# A minibinder for a polar amino acid transport system substrate-binding protein

The starting design is an 88-residue helical minibinder that rests its second and fourth helices against its target, a polar amino acid transport system substrate-binding protein. All structures and binding effects described here are computed predictions rather than measurements.

Target sequence: MKSSAVFASMQRMAGLLVLLSCALVAQAQETPASPAPPAIPSTSKEIEVPTRSTVDMLAEIKKSGKLRVGISEIVPWAMHDKDGNLVGFEIDVAKKLARDMGVQVEFHPDEFRYLIPDLEANRFDIIVAGFSIEARRALVVNFSQPYNVTDVTIATSKKMGSDLKTMEAFNKKGVTIGVVEGMTSEDLAALAFPKASIQTYTEDSALFSDLVAGKLAAAVADSPRLDILAKLYPDAVTVPSVAPLGTFPAAFAMRRGDMDFVNYLNSWIAARNADQWIETRRKYWFKSTDWASSL

Starting design: MSDFREFYEERARLAEELARKRGIDLDDLRGYFYFALKYTPIDPEEILEAYLEAREEIESSDRPSTRFAIHEEMFRRLGLDPKEYMIF

The two are predicted to dock like this:
Amino acid sequence: MKSSAVFASMQRMAGLLVLLSCALVAQAQETPASPAPPAIPSTSKEIEVPTRSTVDMLAEIKKSGKLRVGISEIVPWAMHDKDGNLVGFEIDVAKKLARDMGVQVEFHPDEFRYLIPDLEANRFDIIVAGFSIEARRALVVNFSQPYNVTDVTIATSKKMGSDLKTMEAFNKKGVTIGVVEGMTSEDLAALAFPKASIQTYTEDSALFSDLVAGKLAAAVADSPRLDILAKLYPDAVTVPSVAPLGTFPAAFAMRRGDMDFVNYLNSWIAARNADQWIETRRKYWFKSTDWASSL
Amino acid sequence: MSDFREFYEERARLAEELARKRGIDLDDLRGYFYFALKYTPIDPEEILEAYLEAREEIESSDRPSTRFAIHEEMFRRLGLDPKEYMIF
Repeated sequence: MKSSAVFASMQRMAGLLVLLSCALVAQAQETPASPAPPAIPSTSKEIEVPTRSTVDMLAEIKKSGKLRVGISEIVPWAMHDKDGNLVGFEIDVAKKLARDMGVQVEFHPDEFRYLIPDLEANRFDIIVAGFSIEARRALVVNFSQPYNVTDVTIATSKKMGSDLKTMEAFNKKGVTIGVVEGMTSEDLAALAFPKASIQTYTEDSALFSDLVAGKLAAAVADSPRLDILAKLYPDAVTVPSVAPLGTFPAAFAMRRGDMDFVNYLNSWIAARNADQWIETRRKYWFKSTDWASSL
Repeated sequence: MSDFREFYEERARLAEELARKRGIDLDDLRGYFYFALKYTPIDPEEILEAYLEAREEIESSDRPSTRFAIHEEMFRRLGLDPKEYMIF
């Protein structure tokens, strides 16, 4: 079975699964026959051949009349405006997708680091959350083709980090760099700045507050978040002229086992790229700040 | 049935039934509790006991009691590295 090779080859699964010692499955399975030495009968179960998939998300969505969407409130992907309405790039995307499917959208917010397990627990159908494609995530979810690309960037405190203007300057003992735990920015900062002191935060509001207050020399986060912060606090935060730490495609994520749903989402992305709809929304949210006054 | 999906669903059903008998809100269990059910061969009752012991330890400590801290401790009690198993 292909999944046993996936389990065995995955670095992160090496100690968890089976995949290492694993499940199994190592197992499992065991038993089928080919020209082999004499088998000793045992209590092993017979393997049943499945006749068809029992998962059909498109049918379930059409029957329920709603698309359940996992989001995380990260400006400008998803946030509340001054009237309490959900707005943002991913809110626009999810609403357009549901409308094109002929169904209502239902949003399910949670912390970013809980979106995958919520998906796995069937609390919603799709993650629409600036969700970077990562190999470790692909072990547990399916991804669509990407529909967005984000840069991971760095900004400095003027009080503590005013002289930090090159990538080399950030990588020194005594330089404090803040990141949000569990985001791509954490991994990239650790890779790029192994000599620095990396401080992790559970919420970006606390990270940005400490940067503005001069309690950190720098912060690493997704563009345009740090550019927005520097615009709001120009006396406290500056964005040095350095290359991004990385550039990452972002896609829809869904439960594994339903390639027809993946195909629909890929087809939708292709159509929304062809008619420029996605690019128009990307420009509004990531290349302008026109929306910021409505918060 | 030998389908991996059915393996997980049976384990989840058993664990949820045990949790209901103890009056545990299933929303409190979801998240990385499901990762342990799905991605390890550990007995569902053992996973549930590790979760309950982790919750009691974290809630009785001076540490902030968060859903994430409880799940990290659950994996440690199972002899598993949270950084390898808690994918997000």

On binder helix 2, Y32, Y34, F35 and Y39 cover a target surface formed by Y114, I116, P117, E120, A121 and V140, while K38 pairs with target E120. From helix 4, R67, F68 and H71 gather around target Y114, with R67 also forming a salt bridge to target D110. The binder's last residues, I87 and F88, reach target R113, R136, R137, V140 and G182. Every replacement below is in the binder.

Mutant 1 is Y8F+F68W. Y8, in helix 1, has no stable target contact, while F68 lies against target R113 and Y114. The mutant outperforms the starting design in silico, and both replacements are carried forward. In a shifted pose, F8 meets target A121, W68 rests on target R113 and keeps a backbone hydrogen bond to Y114, and binder R5 gains a salt bridge to target E60. Losing the hydroxyl may suit the nonpolar alanine, and an indole offers arginine a broad face, but either replacement could be responsible.

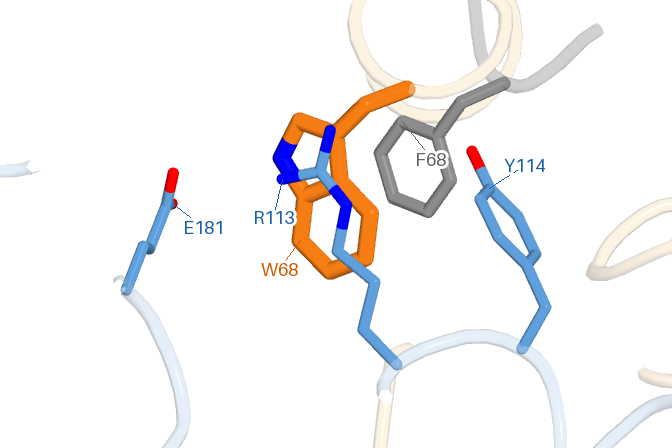
F68W is shown with target R113, Y114 and E181, with the old side chain gray, the new one orange and target residues blue. In every panel, a dashed line is a polar contact in that particular model; some don't hold up in repeat predictions, and the text doesn't count them.

Mutant 2 is G31S+K38Y. G31, in the loop before helix 2, grazes target Y114, P117 and D118. K38 forms a salt bridge with target E120 and hydrogen-bonds to its backbone. Predicted binding is greatly reduced relative to the best design so far. No reliable pose emerges, but tyrosine cannot supply lysine's charge, and serine may crowd the space that glycine leaves open.

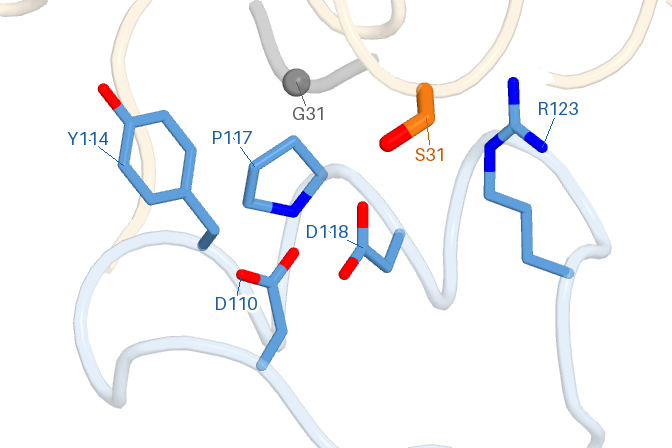
G31S is overlaid on the earlier design's pose, near target Y114, P117 and D118.

Mutant 3 is L78F+F88V. L78, in helix 4, makes no lasting target contact. The terminal F88 leans on target R113 and G182 and forms a backbone hydrogen bond with R137. The pair is predicted to be harmful and is dropped. The pose moves, yet V88 keeps the same partners, so the contacts alone do not explain the loss. Valine may cover them less fully, or F78 may disturb the binder's own packing.

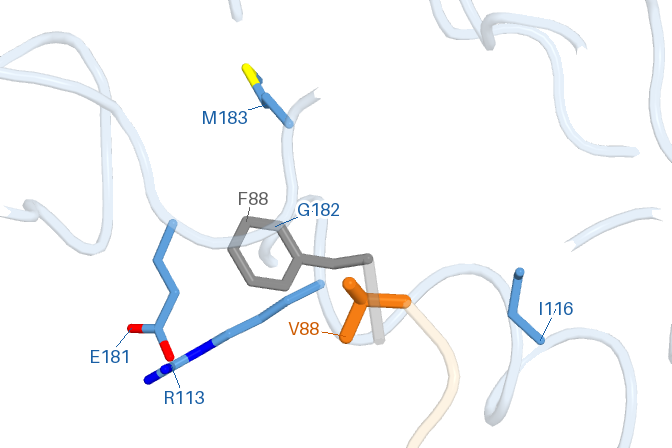
F88V is shown among target R113, I116, G182 and M183.

Mutant 4 is P41W+E46R+F88K. Loop residue P41 touches target L20, E46 in helix 3 has no steady partner on the target, and F88 sits against target R113 and G182. This mutant underperforms the best design so far by a wide margin in silico, and it cannot be placed with confidence. Lysine may be repelled by target R113, and losing proline may loosen the loop after helix 2.

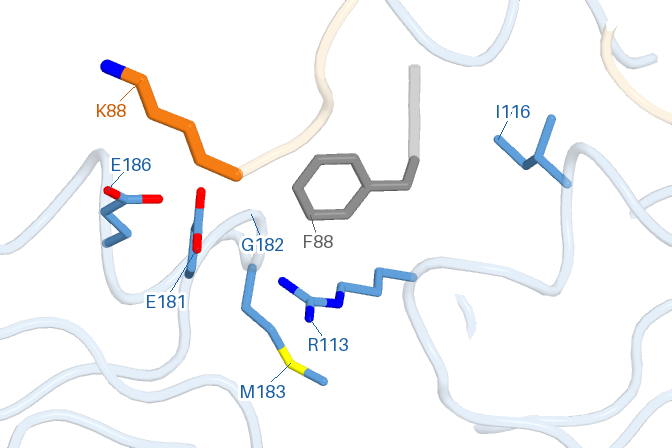
F88K is overlaid on the earlier design's pose, near target R113, E181 and G182.

Mutant 5 is L78P+E84T+I87V. Of the original residues, only I87 in the tail steadily engages the target, at R136, R137 and V140. The combination is predicted to be strongly deleterious and yields no dependable complex. Proline lacks the backbone NH that a helix uses for hydrogen bonding, so damage to helix 4 is plausible, though the smaller valine could also weaken the tail's packing.

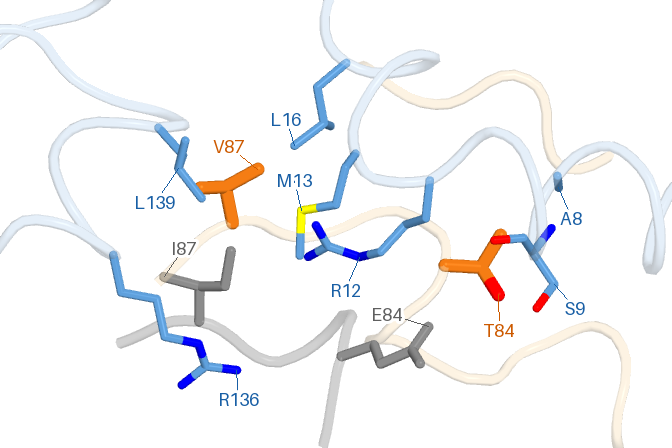
I87V and E84T are overlaid on the earlier design's pose, with target R12, L16, R136 and L139.

Mutant 6 is Y39N+R67E. Y39 contacts target L16, E120 and V140, with a hydrogen bond to E120, while R67 pairs with target D110 and lies along Y114. Predicted binding is sharply reduced. The binder shifts, and although its F88 gains a backbone hydrogen bond to target R136, N39 only skims target L17 and E120, and E67 hardly reaches target Y114. Losing the ring's packing, the salt bridge or both probably accounts for the drop.

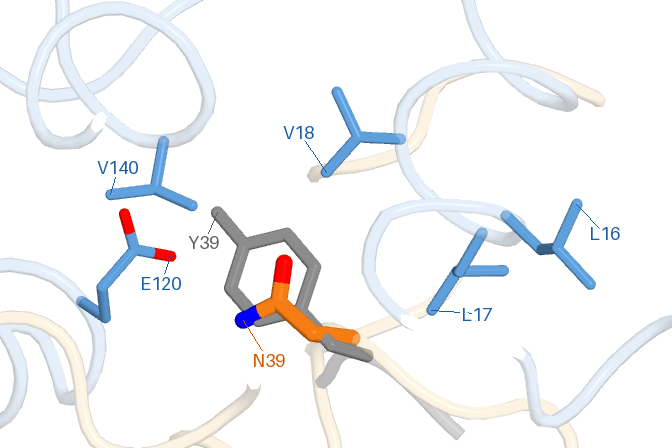
Y39N is shown with target L16, L17, E120 and V140.

Mutant 7 is D3E+Y32Q. D3, in helix 1, brushes target S53 and T54. Y32 nestles against target Y114 and P117 and hydrogen-bonds to the backbone of R113. The pair is predicted to be very harmful, and no trustworthy pose results. Because D3E is a conservative change at the periphery, Y32Q is the likelier cause: glutamine can form hydrogen bonds but has no ring to lay against proline.

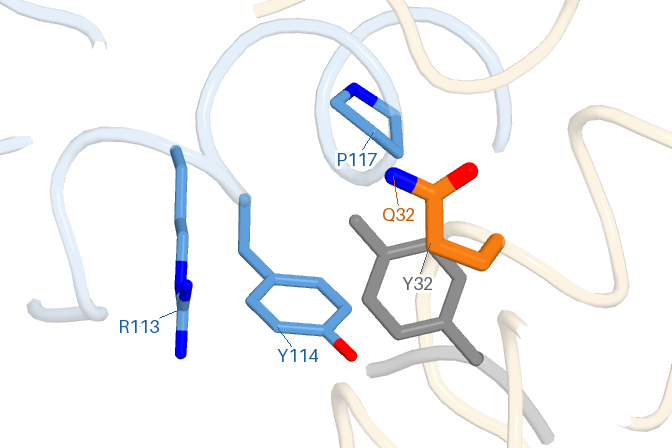
Y32Q is shown with target R113, Y114 and P117.

Mutant 8 is F35L+Y39F+L78Y. F35 covers target P117, E120 and V140, Y39 touches target L16 and V140 and hydrogen-bonds to E120, and L78 has no stable target contact. In silico, the mutant falls far short of the best design so far. In the altered pose, L35 retains only target E120, F39 retains only target V140, and Y78 adds no contact. A smaller side chain and a missing hydroxyl plausibly loosen the seating of helix 2.

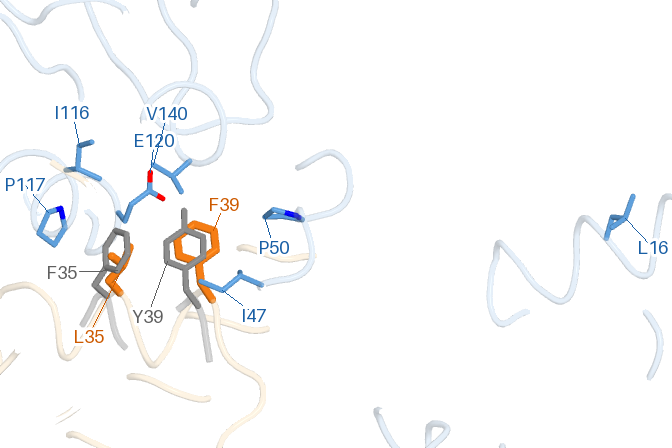
Y39F and F35L are shown with target L16, P117, E120 and V140.

Mutant 9 is F4E+F35W+Y85W. F35 again starts on target P117, E120 and V140, while F4 in helix 1 and Y85 in the tail lack steady target contacts. Predicted binding is improved, and these replacements join Y8F+F68W in the best design so far. W35 keeps the old partners and adds target I116, W85 reaches target A14, and E4 stays unengaged. As the pose adjusts, binder Y39 leaves target V140. The larger ring at 35 may fill this mostly nonpolar patch better, although its effect is not isolated.

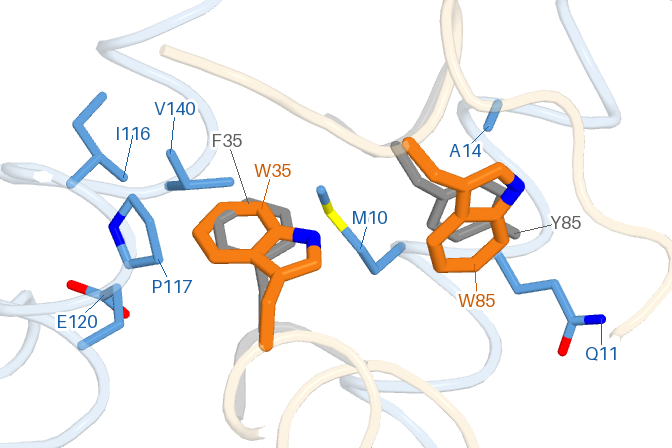
F35W and Y85W are shown with target A14, I116, P117, E120 and V140.

Mutant 10 is F7I+K38H+K83Y. Binder F7, in helix 1, has no persistent target contact, K38 holds target E120 by both side chain and backbone, and K83 in the tail lightly touches target R136. The set is predicted to be highly deleterious, leaving the binder without a credible placement. Histidine is shorter than lysine and mostly uncharged at neutral pH, so the link to target E120 is a likely casualty.

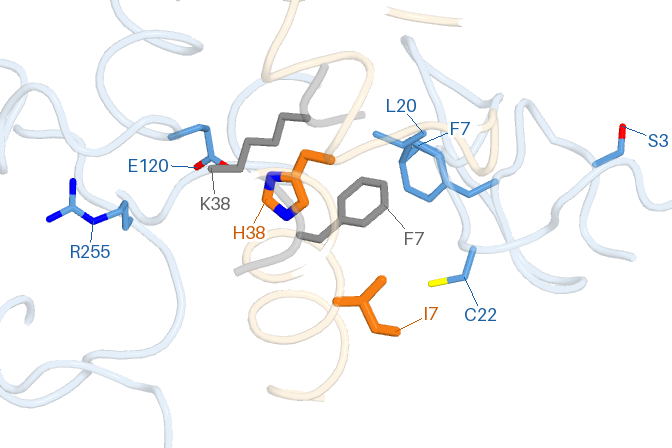
Binder K38H and F7I are shown with target L20, C22, E120 and R255.

Mutant 11 is R67L+E84N. R67 bridges to target D110 and meets Y114 through packing and a backbone hydrogen bond, while E84 just grazes target V18. The mutant heavily underperforms in silico. L67 still touches target Y114 in a shifted pose, but the polar links are gone and N84 has no steady partner. A new backbone hydrogen bond from binder G31 to target D118 apparently does not compensate.

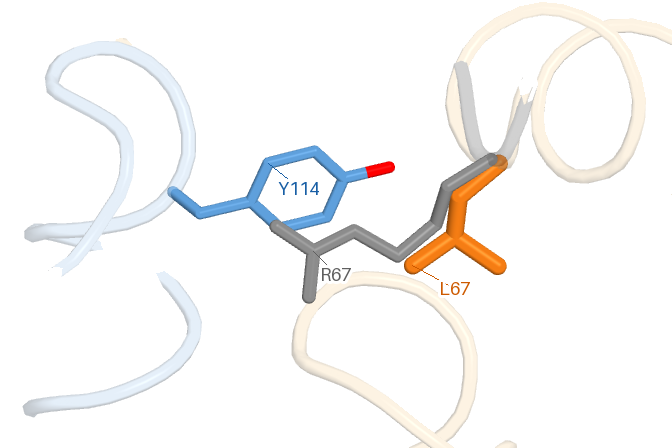
R67L is shown beside target Y114, with the old binder overlaid on the new pose.

Mutant 12 is Y32L+K38L. Y32 engages target R113, Y114 and P117, and K38 pairs with target E120. Predicted binding is much reduced, with no convincing pose to inspect. Leucine's side chain offers neither hydrogen bonds nor charge, which suggests that hydrophobic bulk is not enough at one or both sites.

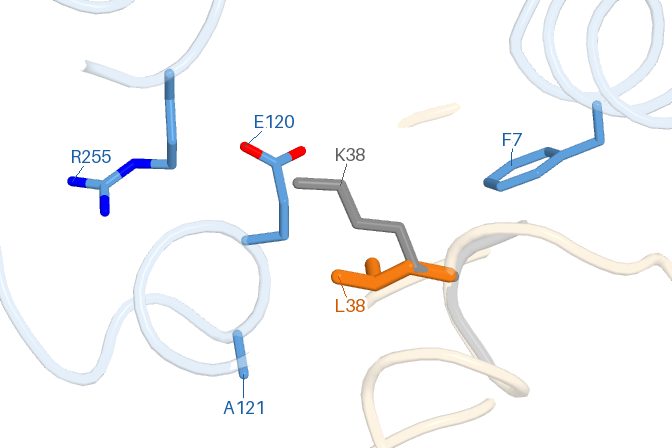
K38L is overlaid on the earlier design's pose, near target E120, A121 and R255.

Mutant 13 is F7L+R67E. Binder F7 makes no steady target contact, while R67 engages target D110 and Y114. The pair is predicted to be deleterious and is not kept. E67 retains only the backbone hydrogen bond to target Y114. As the binder shifts, its G31 gains a backbone hydrogen bond to target D118, but its R30 loses packing against target R123, as do K38 and Y39 against target E120. The missing salt bridge is again a plausible cause, though the contacts do not explain why the loss is milder than with R67L+E84N.

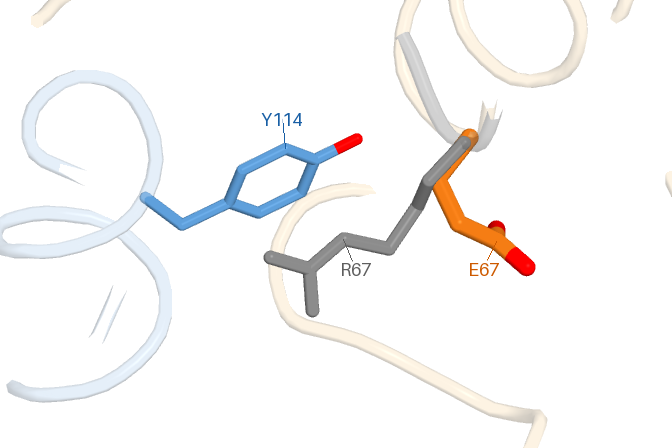
R67E is shown beside target Y114, with the old binder overlaid on the new pose.

Mutant 14 is Y51W+H71Q. Y51, in helix 3, has no stable target contact, while H71 presses against target Y114 and hydrogen-bonds to it. The pair is predicted to be beneficial, and both replacements are kept. The pose shifts, Q71 only brushes target Y114, and W51 finds no steady partner. These contacts do not explain the gain, which might come from the binder's internal packing or its overall seating.

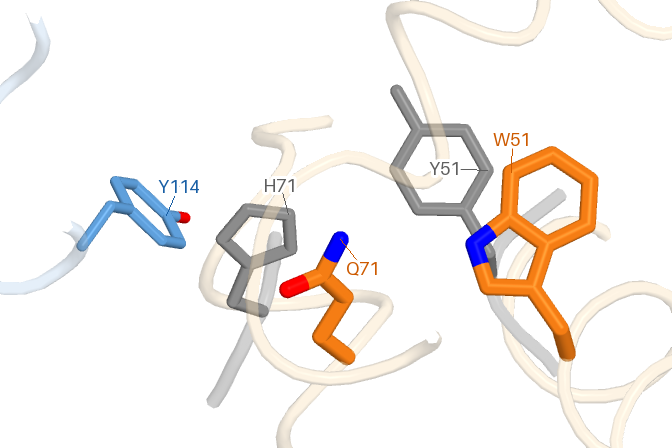
H71Q and Y51W are shown with target Y114.

The best design overall is mutant 14, which carries F4E+Y8F+F35W+Y51W+F68W+H71Q+Y85W. Its complex is modelled with confidence, and its predicted binding is greatly improved over the start.

Final design: MSDEREFFEERARLAEELARKRGIDLDDLRGYFYWALKYTPIDPEEILEAWLEAREEIESSDRPSTRWAIQEEMFRRLGLDPKEWMIF

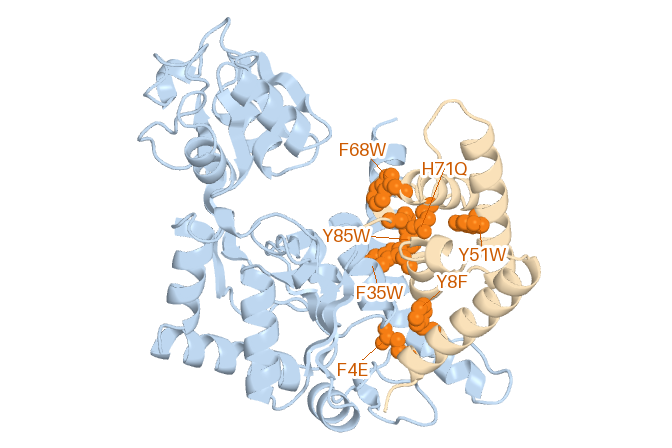
The whole final complex is shown with the target pale blue, the binder pale orange and side chains that differ from the start as orange spheres.

The predictions favor an aromatic face on binder helix 2, flanked by salt bridges. Position 32 suits tyrosine, which covers target Y114 and P117 while bonding to the R113 backbone. Position 35 suits a large ring, with tryptophan spanning target I116, P117, E120 and V140, and binder K38 and Y39 offer charge and hydrogen bonds to target E120. On helix 4, the favored residues are arginine at 67 for target D110 and tryptophan at 68 for target R113 and Y114, while histidine at 71 is dispensable. Around this center, binder F8 and Y34 meet target A121, F88 lies on target R113, R5 pairs with target E60, and R30 pairs with target D110 and D118.

The predictions disfavor removing the positive charge at binder position 38 or 67, shrinking the aromatic residues at 32, 35, 39 or 88, and putting proline into helix 4. Since every mutant combines replacements, each of these preferences remains an inference.